The surface that the binder covered on Protein obstructor-E from Thoracicalcarea lay in the C-terminal half of the sequence studied, where several strands and loops met a short helical segment. That sequence may represent only one domain of the protein. All structures and outcomes described here were computed, and none came from an experiment.

Target sequence: MTAAQTTVFAALLATAAAQLSGCEYSEGVQTYPDPTSCDQYYKCTNGTLTQERCENGLLYSGTGAVHEHCAYYWNVDCGDRPNELKASRDGGACPYSFGLFPSGEGCTDYFVKCAYGQPQPELCAEGLAYDERTHSCNWPDLLPECSVGDAEQLVGYSCPEKIPASSASLRFGQFPRFATGQCDRLVTCVNYYPRLTRCEEGTAVDENSLTCVDAALVPGCGYQ

Starting minibinder, 64 residues: MIRRYQLGDFYLIKEDGKYQMVNKNNELIFSADSYSEVERKLLDKEPHLIVALTLKFRFIEFDR

Here is the predicted structure of the unmutated complex.
């Protein structure tokens, strides 16, 4: 027996093993939905087939995964596959082992990110509040739980009731814009709710245009 | 990734931090290197669309 015969025999055995397992390919990773459960899937790893289960709170996605091949349940369309999420062991701050949850009642700029049943508080970007309906941070004026006063607290700005007709603020139509006196902050008022906009690094508010321009062009904002 | 946002009869295209405003026939109206530049050019060329841009601002800034 020569080394060449041994090599050919080994290659044929690897191909046969892959076909017997039901995998399409003898190499790489492929995943497929499990028709009996949305939180389970089949995985071929180098021709070896396994059945996998997503962590609690996650469902098989195949793409855009949060963990392994699984995504948050609100990002997965299960179709006809059964979907029964089970409560996590803790049940308190982490209703599921993985997920995004409100930190409390009302208009809040914190939410709880759970992984492996462990809660971790996360801040929304400045001026935003957590929206449980979309599992993301959003403008307070879009959230029924947020009052104008709540938005004023989060942003640190109160929208004026009257604006001079010649003001540059009115160039922005029914959603007027204001400078705050800070180099990197603009406020847009939507139905009297302040929306905070931050200038990108290296830019600052030009009070004439009420937009962000190169910080070097704004006196006192050039980062000298 | 390329993102396309409808603004009236125009589209704002975002790719790699750059912006292009095109009409429905994909003819270029202007280009811009930042969101603030989009705002300034829009206020100059098509000021009636600034409200639509404001309503879509969160999605444009948060898209990858």
């Amino acid at each position: 027996m020569t080394a060449a015969q041994t090599t050919v025999f080994a290659a044929l055995l690897a191909t046969a093993a892959a076909q017997l397992s039901g995998c399409e390919y003898s190499e790489g990773v492929q995943t497929y939905p499990d028709p009996t459960s949305c939180d389970q899937y089949y995985k071929c790893t180098n021709g070896t087939l396994t059945q996998e289960r997503c962590e609690n709170g996650l469902l098989y996605s195949g793409t855009g995964a949060v963990h392994e091949h699984c995504a948050y349940y609100w990002n997965v369309d299960c179709g006809d596959r059964p979907n029964e999420l089970k409560a996590s062991r803790d049940g308190g701050a982490c209703p599921y082992s993985f997920g995004l949850f409100p930190s409390g009642e009302g208009c809040t700029d914190y939410f709880v990110k759970c992984a492996y049943g462990q809660p971790q508080p996360e801040l929304c970007a400045e001026g935003l509040a957590y929206d449980e309906r979309t599992h993301s941070c959003n403008w307070p004026d879009l959230l029924p739980e947020c009052s104008v006063g709540d938005a004023e607290q989060l942003v640190g700005y109160s929208c004026p009731e009257k604006i001079p007709a010649s003001s540059a603020s009115l160039r922005f139509g029914q959603f007027p814009r204001f400078a705050t006196g800070q180099c990197d902050r603009l406020v847009t008022c939507v139905n009297y709710y302040p929306r905070l906009t931050r200038c990108e690094e290296g830019t600052a508010v030009d009070e004439n245009s009420l937009t962000c321009v190169d910080a070097a062009l704004v006196p006192g904002c050039g980062y000298q | 990734m390329i993102r396309r946002y409808q603004l009236g009869d125009f589209y704002l295209i975002k790719e790699d931090g750059k912006y292009q405003m095109v009409n429905k026939n994909n003819e270029l109206i202007f280009s811009a290197d930042s969101y603030s530049e989009v705002e300034r050019k829009l206020l100059d060329k098509e000021p009636h669309l600034i409200v639509a841009l404001t309503l879509k601002f969160r999605f444009i800034e948060f898209d990858r």

Each mutant was made from, and compared with, the best design so far, termed the incumbent. Substitutions always refer to the binder. The starting design could not be placed reliably on the target, so its residues had no assignable contacts.

## S36M/T54L

S36M/T54L exchanged two small hydroxyl-bearing residues, in binder helices 1 and 2 respectively, for larger hydrophobic ones. The pair was predicted to be unfavorable for binding. The mutant also lacked a dependable pose, leaving no contacts to explain the decline.

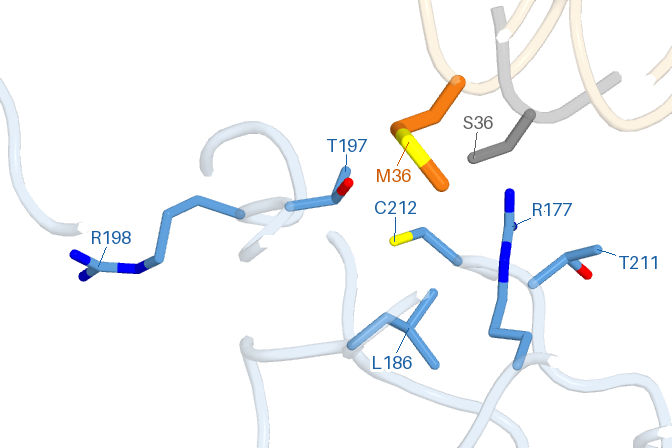
S36M near target R177, T211 and C212, with the old side chain in gray, the new in orange and target residues in blue. Throughout, dashed lines are the polar contacts of just the one model drawn; the text counts only contacts that most of the models share.

## L43V/V51L

L43V/V51L shortened an aliphatic side chain in helix 1 and lengthened one in helix 2. The prediction was that these substitutions would probably compromise binding. Placement on the target remained uncertain, and neither change could be singled out.

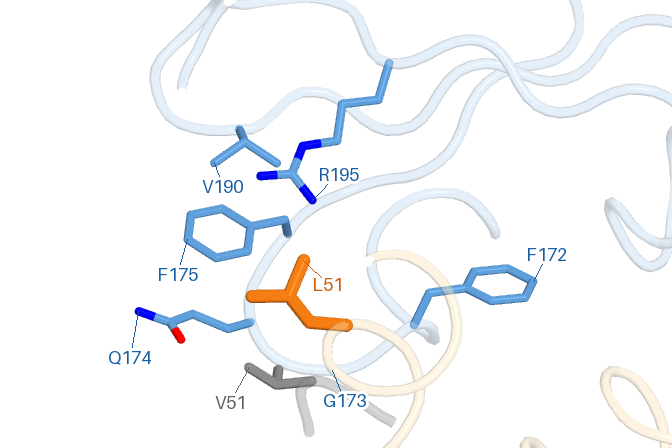
V51L with target F172, Q174 and F175.

## E39W/R40N

E39W/R40N replaced adjacent, opposite charges in helix 1 with a bulky indole and a short amide. The mutant was predicted to associate less readily than the incumbent. No trustworthy interface emerged from which to infer a cause.

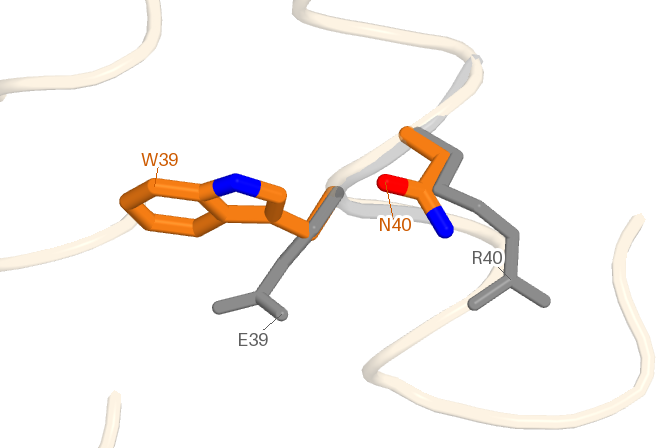
E39W/R40N, with the old binder overlaid on the new pose and no target residue near enough to draw.

## T54Y/R58S

In helix 2, T54Y/R58S introduced an aromatic ring and removed a long cationic side chain. In the presence of both, modelled binding appeared diminished. The binder's position was again unresolved, as was the reason for the loss.

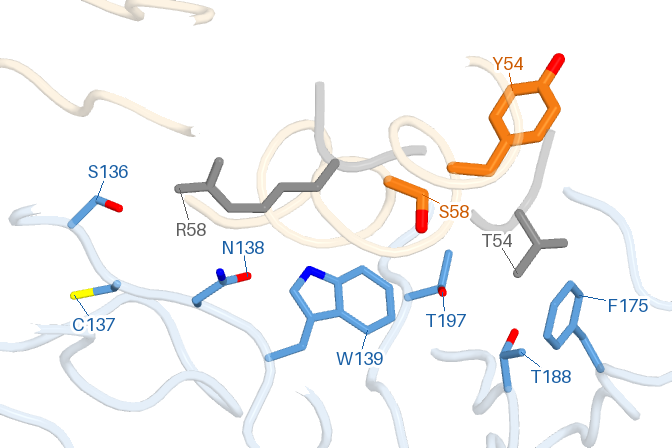
T54Y/R58S with target N138, W139, F175 and T197.

## F57M

F57M exchanged a rigid ring in helix 2 for a flexible thioether. Predicted affinity stayed about level, and the starting design remained the incumbent. No contacts could be assigned to M57.

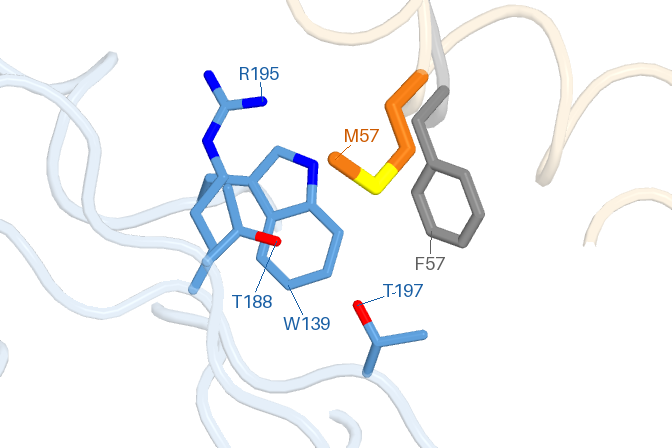
F57M with target W139, T188, R195 and T197.

## V51N/R58G

V51N/R58G placed an amide at a hydrophobic position in helix 2 and removed the arginine side chain two turns further along. Neither old residue had a defined partner. The pair was predicted to be favorable for binding, and the mutant became the incumbent.

The binder now adopted a well-defined pose. Its N51 hydrogen-bonded to both the backbone and side chain of target Q174 and lay against target Q174 and F175, while G58 only grazed target W139. An amide can pair with polar groups on a loop as valine and leucine cannot, which may have fixed the orientation. Losing R58 may also have relieved crowding or charge repulsion, although the earlier T54Y/R58S had removed it without a net gain. The two contributions were not separated.

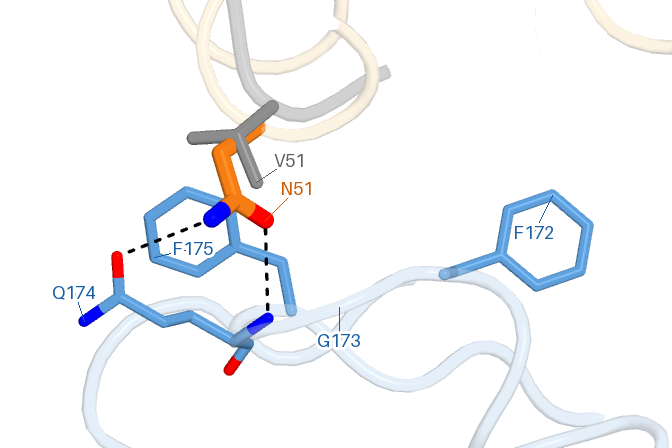
V51N with target F172, G173, Q174 and F175.

## E39I/R64M

E39I/R64M made two charged residues hydrophobic. In helix 1, E39 had formed a salt bridge with target R177, whereas R64, in the terminal loop, had only brushed target L128. If both changes were made, binding was expected to be severely compromised. The mutant had no reliable pose. Loss of the salt bridge was the more plausible cause, though a contribution from R64M could not be excluded.

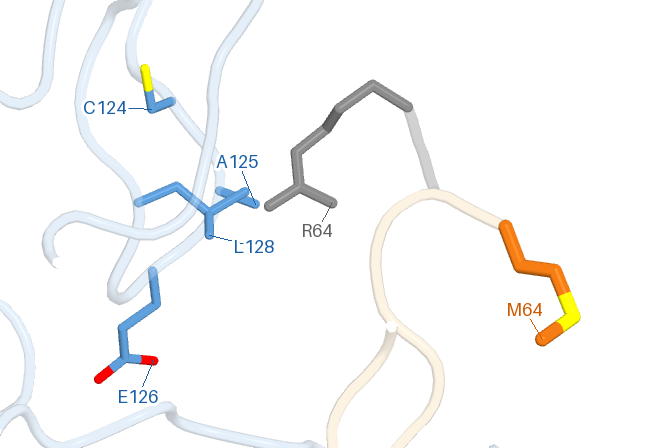
R64M overlaid on the earlier pose, with target C124, A125, E126 and L128.

## F57M in the V51N/R58G background

F57M was applied again, now to a design in which F57 of helix 2 made no persistent target contact. The mutant was predicted to associate more readily than the incumbent and replaced it. M57 made marginal contact with target W139 and R195, perhaps because a flexible chain fitted there more easily than a ring. Such light contact explained the gain only in part, but the contrast with the earlier neutral result suggested that a substitution's value can depend on the rest of the interface.

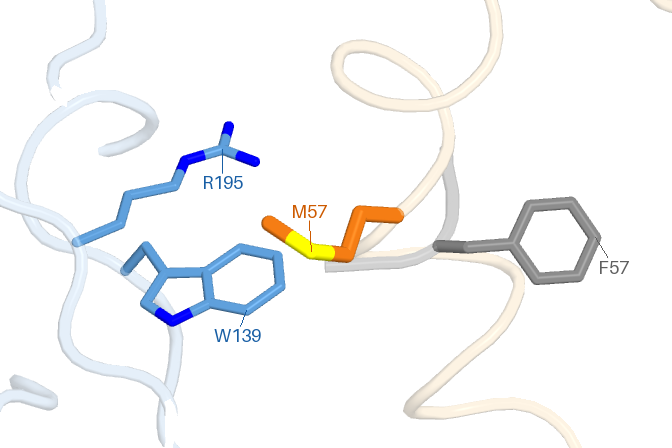
F57M with target W139 and R195.

## L55S/F62L

L55S/F62L reduced two side chains in helix 2. L55 had rested against target F175, and F62 had lightly touched target N138. With both substitutions present, computed binding appeared greatly diminished. The binder could no longer be positioned with confidence. Serine was probably too small and polar to cover the ring of F175, but its effect was not separated from that of F62L.

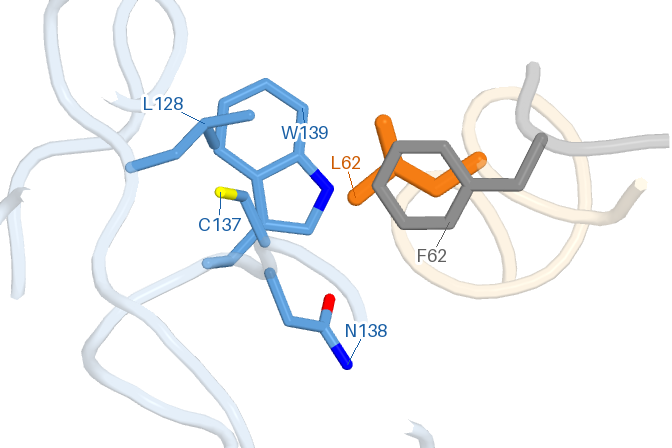
F62L with target L128, C137, N138 and W139.

## S36D/R40I

S36D/R40I altered successive turns of helix 1. S36 had lain against target C212, while R40 had packed against target T211 and hydrogen-bonded to it and to the C212 backbone. Predicted affinity fell steeply, and no dependable pose remained. Isoleucine cannot supply arginine's side-chain hydrogen bonds, and aspartate may be poorly tolerated beside backbone carbonyls. Either change, or both, could have loosened the hold on this target strand.

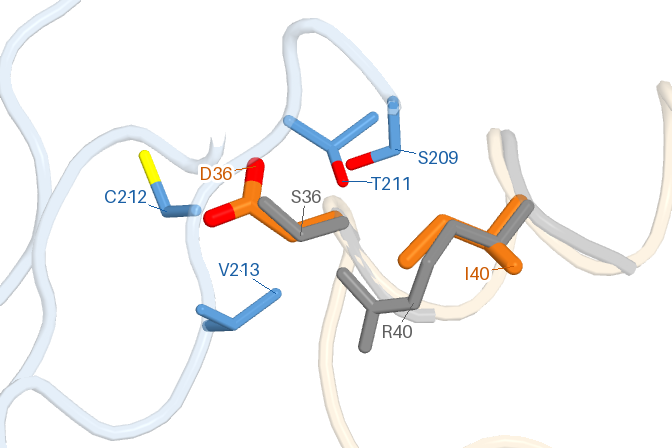
S36D/R40I overlaid on the earlier pose, with target S209, T211, C212 and V213.

## L55E

L55E put a carboxylate in place of the helix 2 leucine that covered target F175. It was predicted to be unfavorable for binding. E55 still lay against F175, so its methylene groups may have preserved part of the contact. The likely cost was holding a charge against a nonpolar ring, partly out of water.

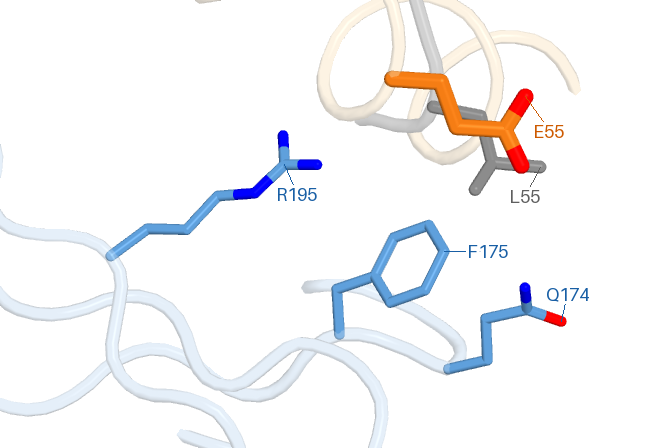
L55E with target Q174, F175 and R195.

## E39W

E39W, this time alone, replaced the helix 1 glutamate paired with target R177. The calculation indicated that binding would probably be badly compromised. No credible pose survived. Tryptophan both removes the charge and adds bulk, but the similar result for the mutant carrying the smaller I39 pointed toward the missing salt bridge.

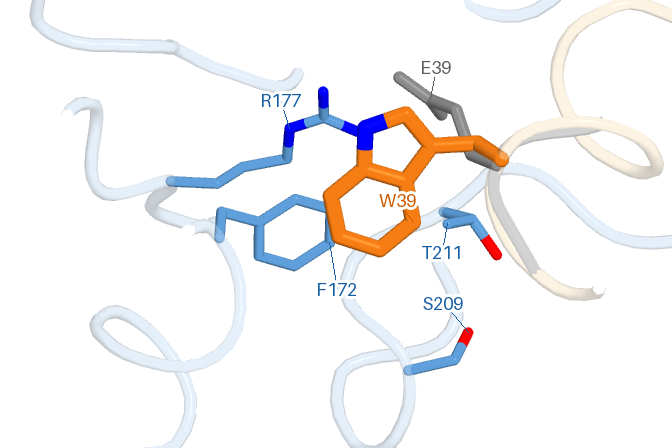
E39W overlaid on the earlier pose, with target F172, R177, S209 and T211.

## L43D

L43D introduced a short acidic residue into helix 1, where leucine had packed against target R171 and F172. The mutant was predicted to associate far less readily than the incumbent, and its placement became uncertain. Although the nearby arginine might seem to invite an acid, this patch apparently needed nonpolar cover for the phenyl ring and perhaps for the arginine's aliphatic stem.

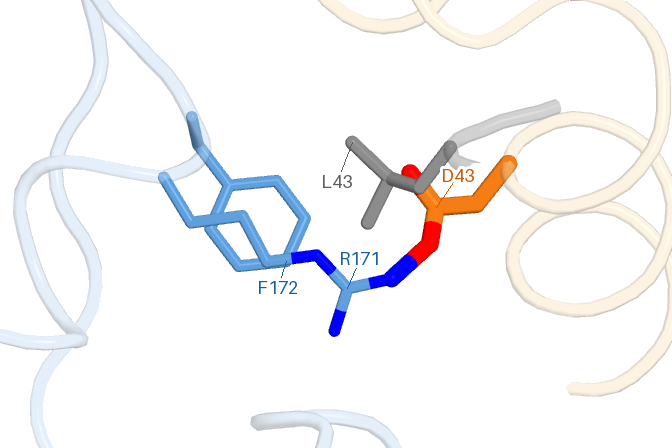
L43D with target R171 and F172.

## L55Y

L55Y substituted an aromatic side chain for the helix 2 leucine lying on target F175. In its presence, modelled binding appeared sharply diminished, and the binder lost its defined pose. A rigid phenol may not have fitted where the flexible glutamate could still adjust. Taken with the serine-containing mutant, these results suggested that position 55 was sensitive to both size and polarity.

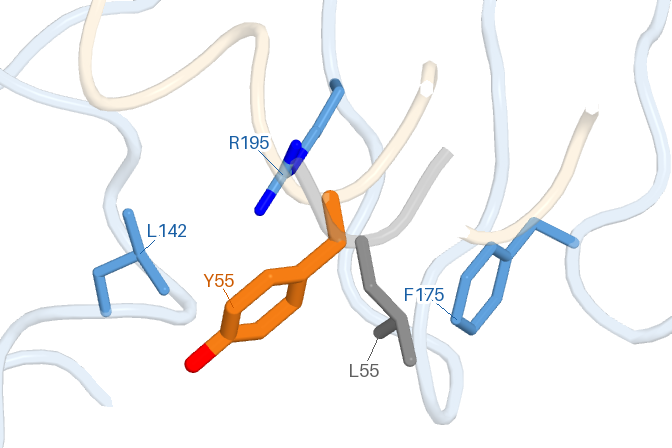
L55Y with target L142, F175 and R195.

## M21L/M57E

M21L/M57E replaced two methionines. M21, in strand 3, had no lasting target contact, and M57, in helix 2, had grazed target W139 and R195. Predicted affinity rose, and both substitutions were carried forward. L21 likewise made no consistent contact, while E57 lightly touched target R177 and T197. An acid may have suited a neighborhood containing target R177 and R195, but the contacts were slight, and an effect of L21 on the binder's own fold remained possible.

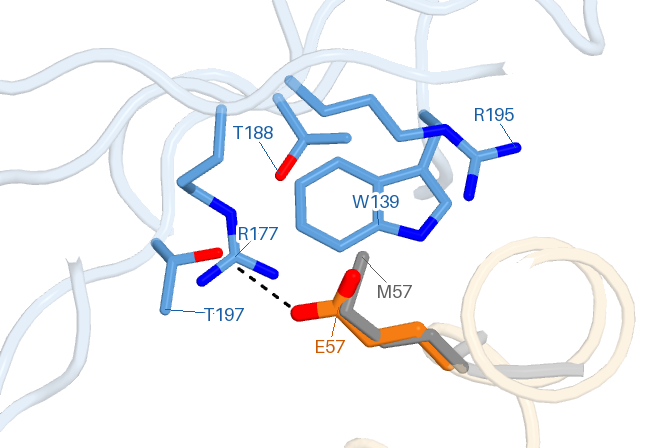
M57E with target W139, R177, R195 and T197.

## I50T

I50T kept a β-branched side chain in helix 2 but made it smaller and polar. The isoleucine had sat against target F172. The substitution was predicted to be strongly unfavorable for binding, and the mutant could not be placed reliably. Because binder I50 and L43 both contacted F172, the result supported the inference that this ring needed hydrophobic partners from both helices.

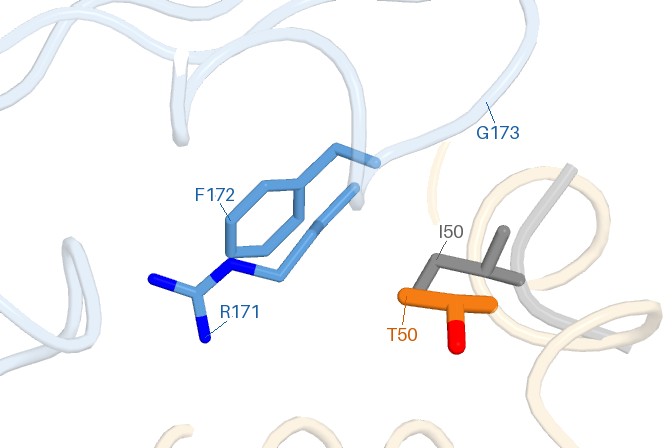
I50T overlaid on the earlier pose, with target R171, F172 and G173.

## F59E

F59E replaced a helix 2 phenylalanine that had no sustained contact with the target. If this change were made, binding was expected to improve, and the mutant became the incumbent. E59 made no regular contact either, but binder E57 now packed against target W139. The benefit was therefore probably indirect, perhaps a small adjustment of the helix or a more suitable surface charge, and the contacts did not establish which.

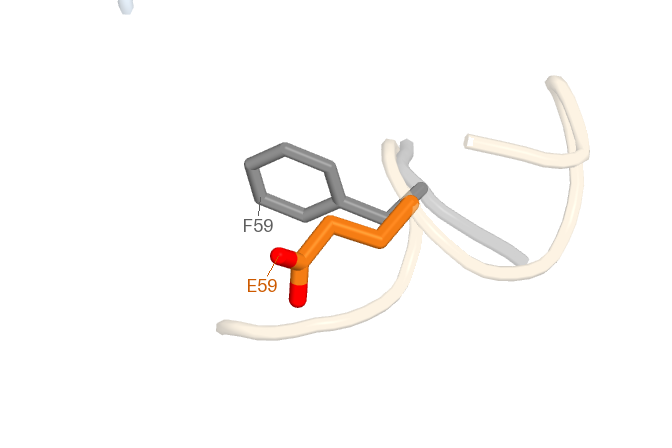
F59E, with no target residue near enough to draw.

## The best design and the target's preferences

The F59E mutant was the best of the series, with a confidently modelled interface and far better predicted binding than the starting design. It differed from the start by M21L/V51N/F57E/R58G/F59E.

Final sequence: MIRRYQLGDFYLIKEDGKYQLVNKNNELIFSADSYSEVERKLLDKEPHLINALTLKEGEIEFDR

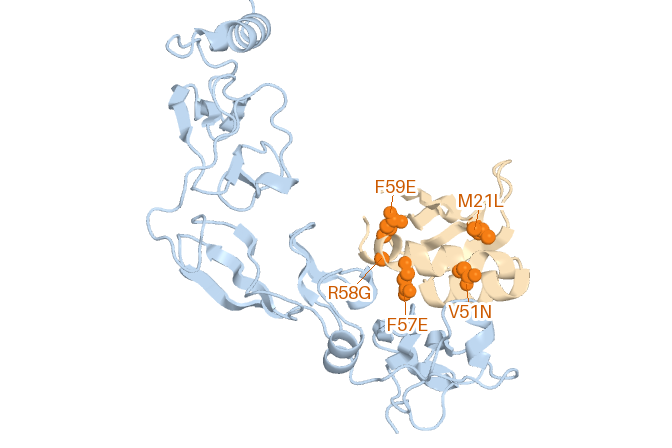
The final complex, with the target in pale blue, the binder in pale orange and side chains that differ from the start as orange spheres.

The predictions favored a binder whose two helices presented aliphatic side chains to the target's phenylalanines. Binder L43 and I50 covered target F172, while binder T54 and L55 lay against target F175. Medium-sized hydrophobic residues were preferred at positions 43, 50 and 55.

Around this center, the models favored matched polar groups. In helix 1, an acid at position 39 paired with target R177, a small hydroxyl at 36 bonded to the target C212 backbone, and an arginine at 40 bonded to that backbone and to target T211. In helix 2, an amide at 51 engaged the target Q174 backbone, and the backbone of T54 bonded to target R195. Glutamate at 57 formed a salt bridge with the same arginine and rested on target W139. At the binder's end, F62 packed against target L128 and W139, and R64 hydrogen-bonded to target S136, N138 and the C137 backbone. Support for S36, R40, N51, T54, E57, G58, F62 and R64 came from contacts and paired substitutions, so their individual importance was less certain.

The predictions argued against charged or small polar residues in the hydrophobic center, tyrosine at 55, loss of the acid at 39, and replacing S36 and R40 together with aspartate and isoleucine. They favored keeping those contacts intact, with glycine at 58 and acidic residues at 57 and 59 along the margin of the interface.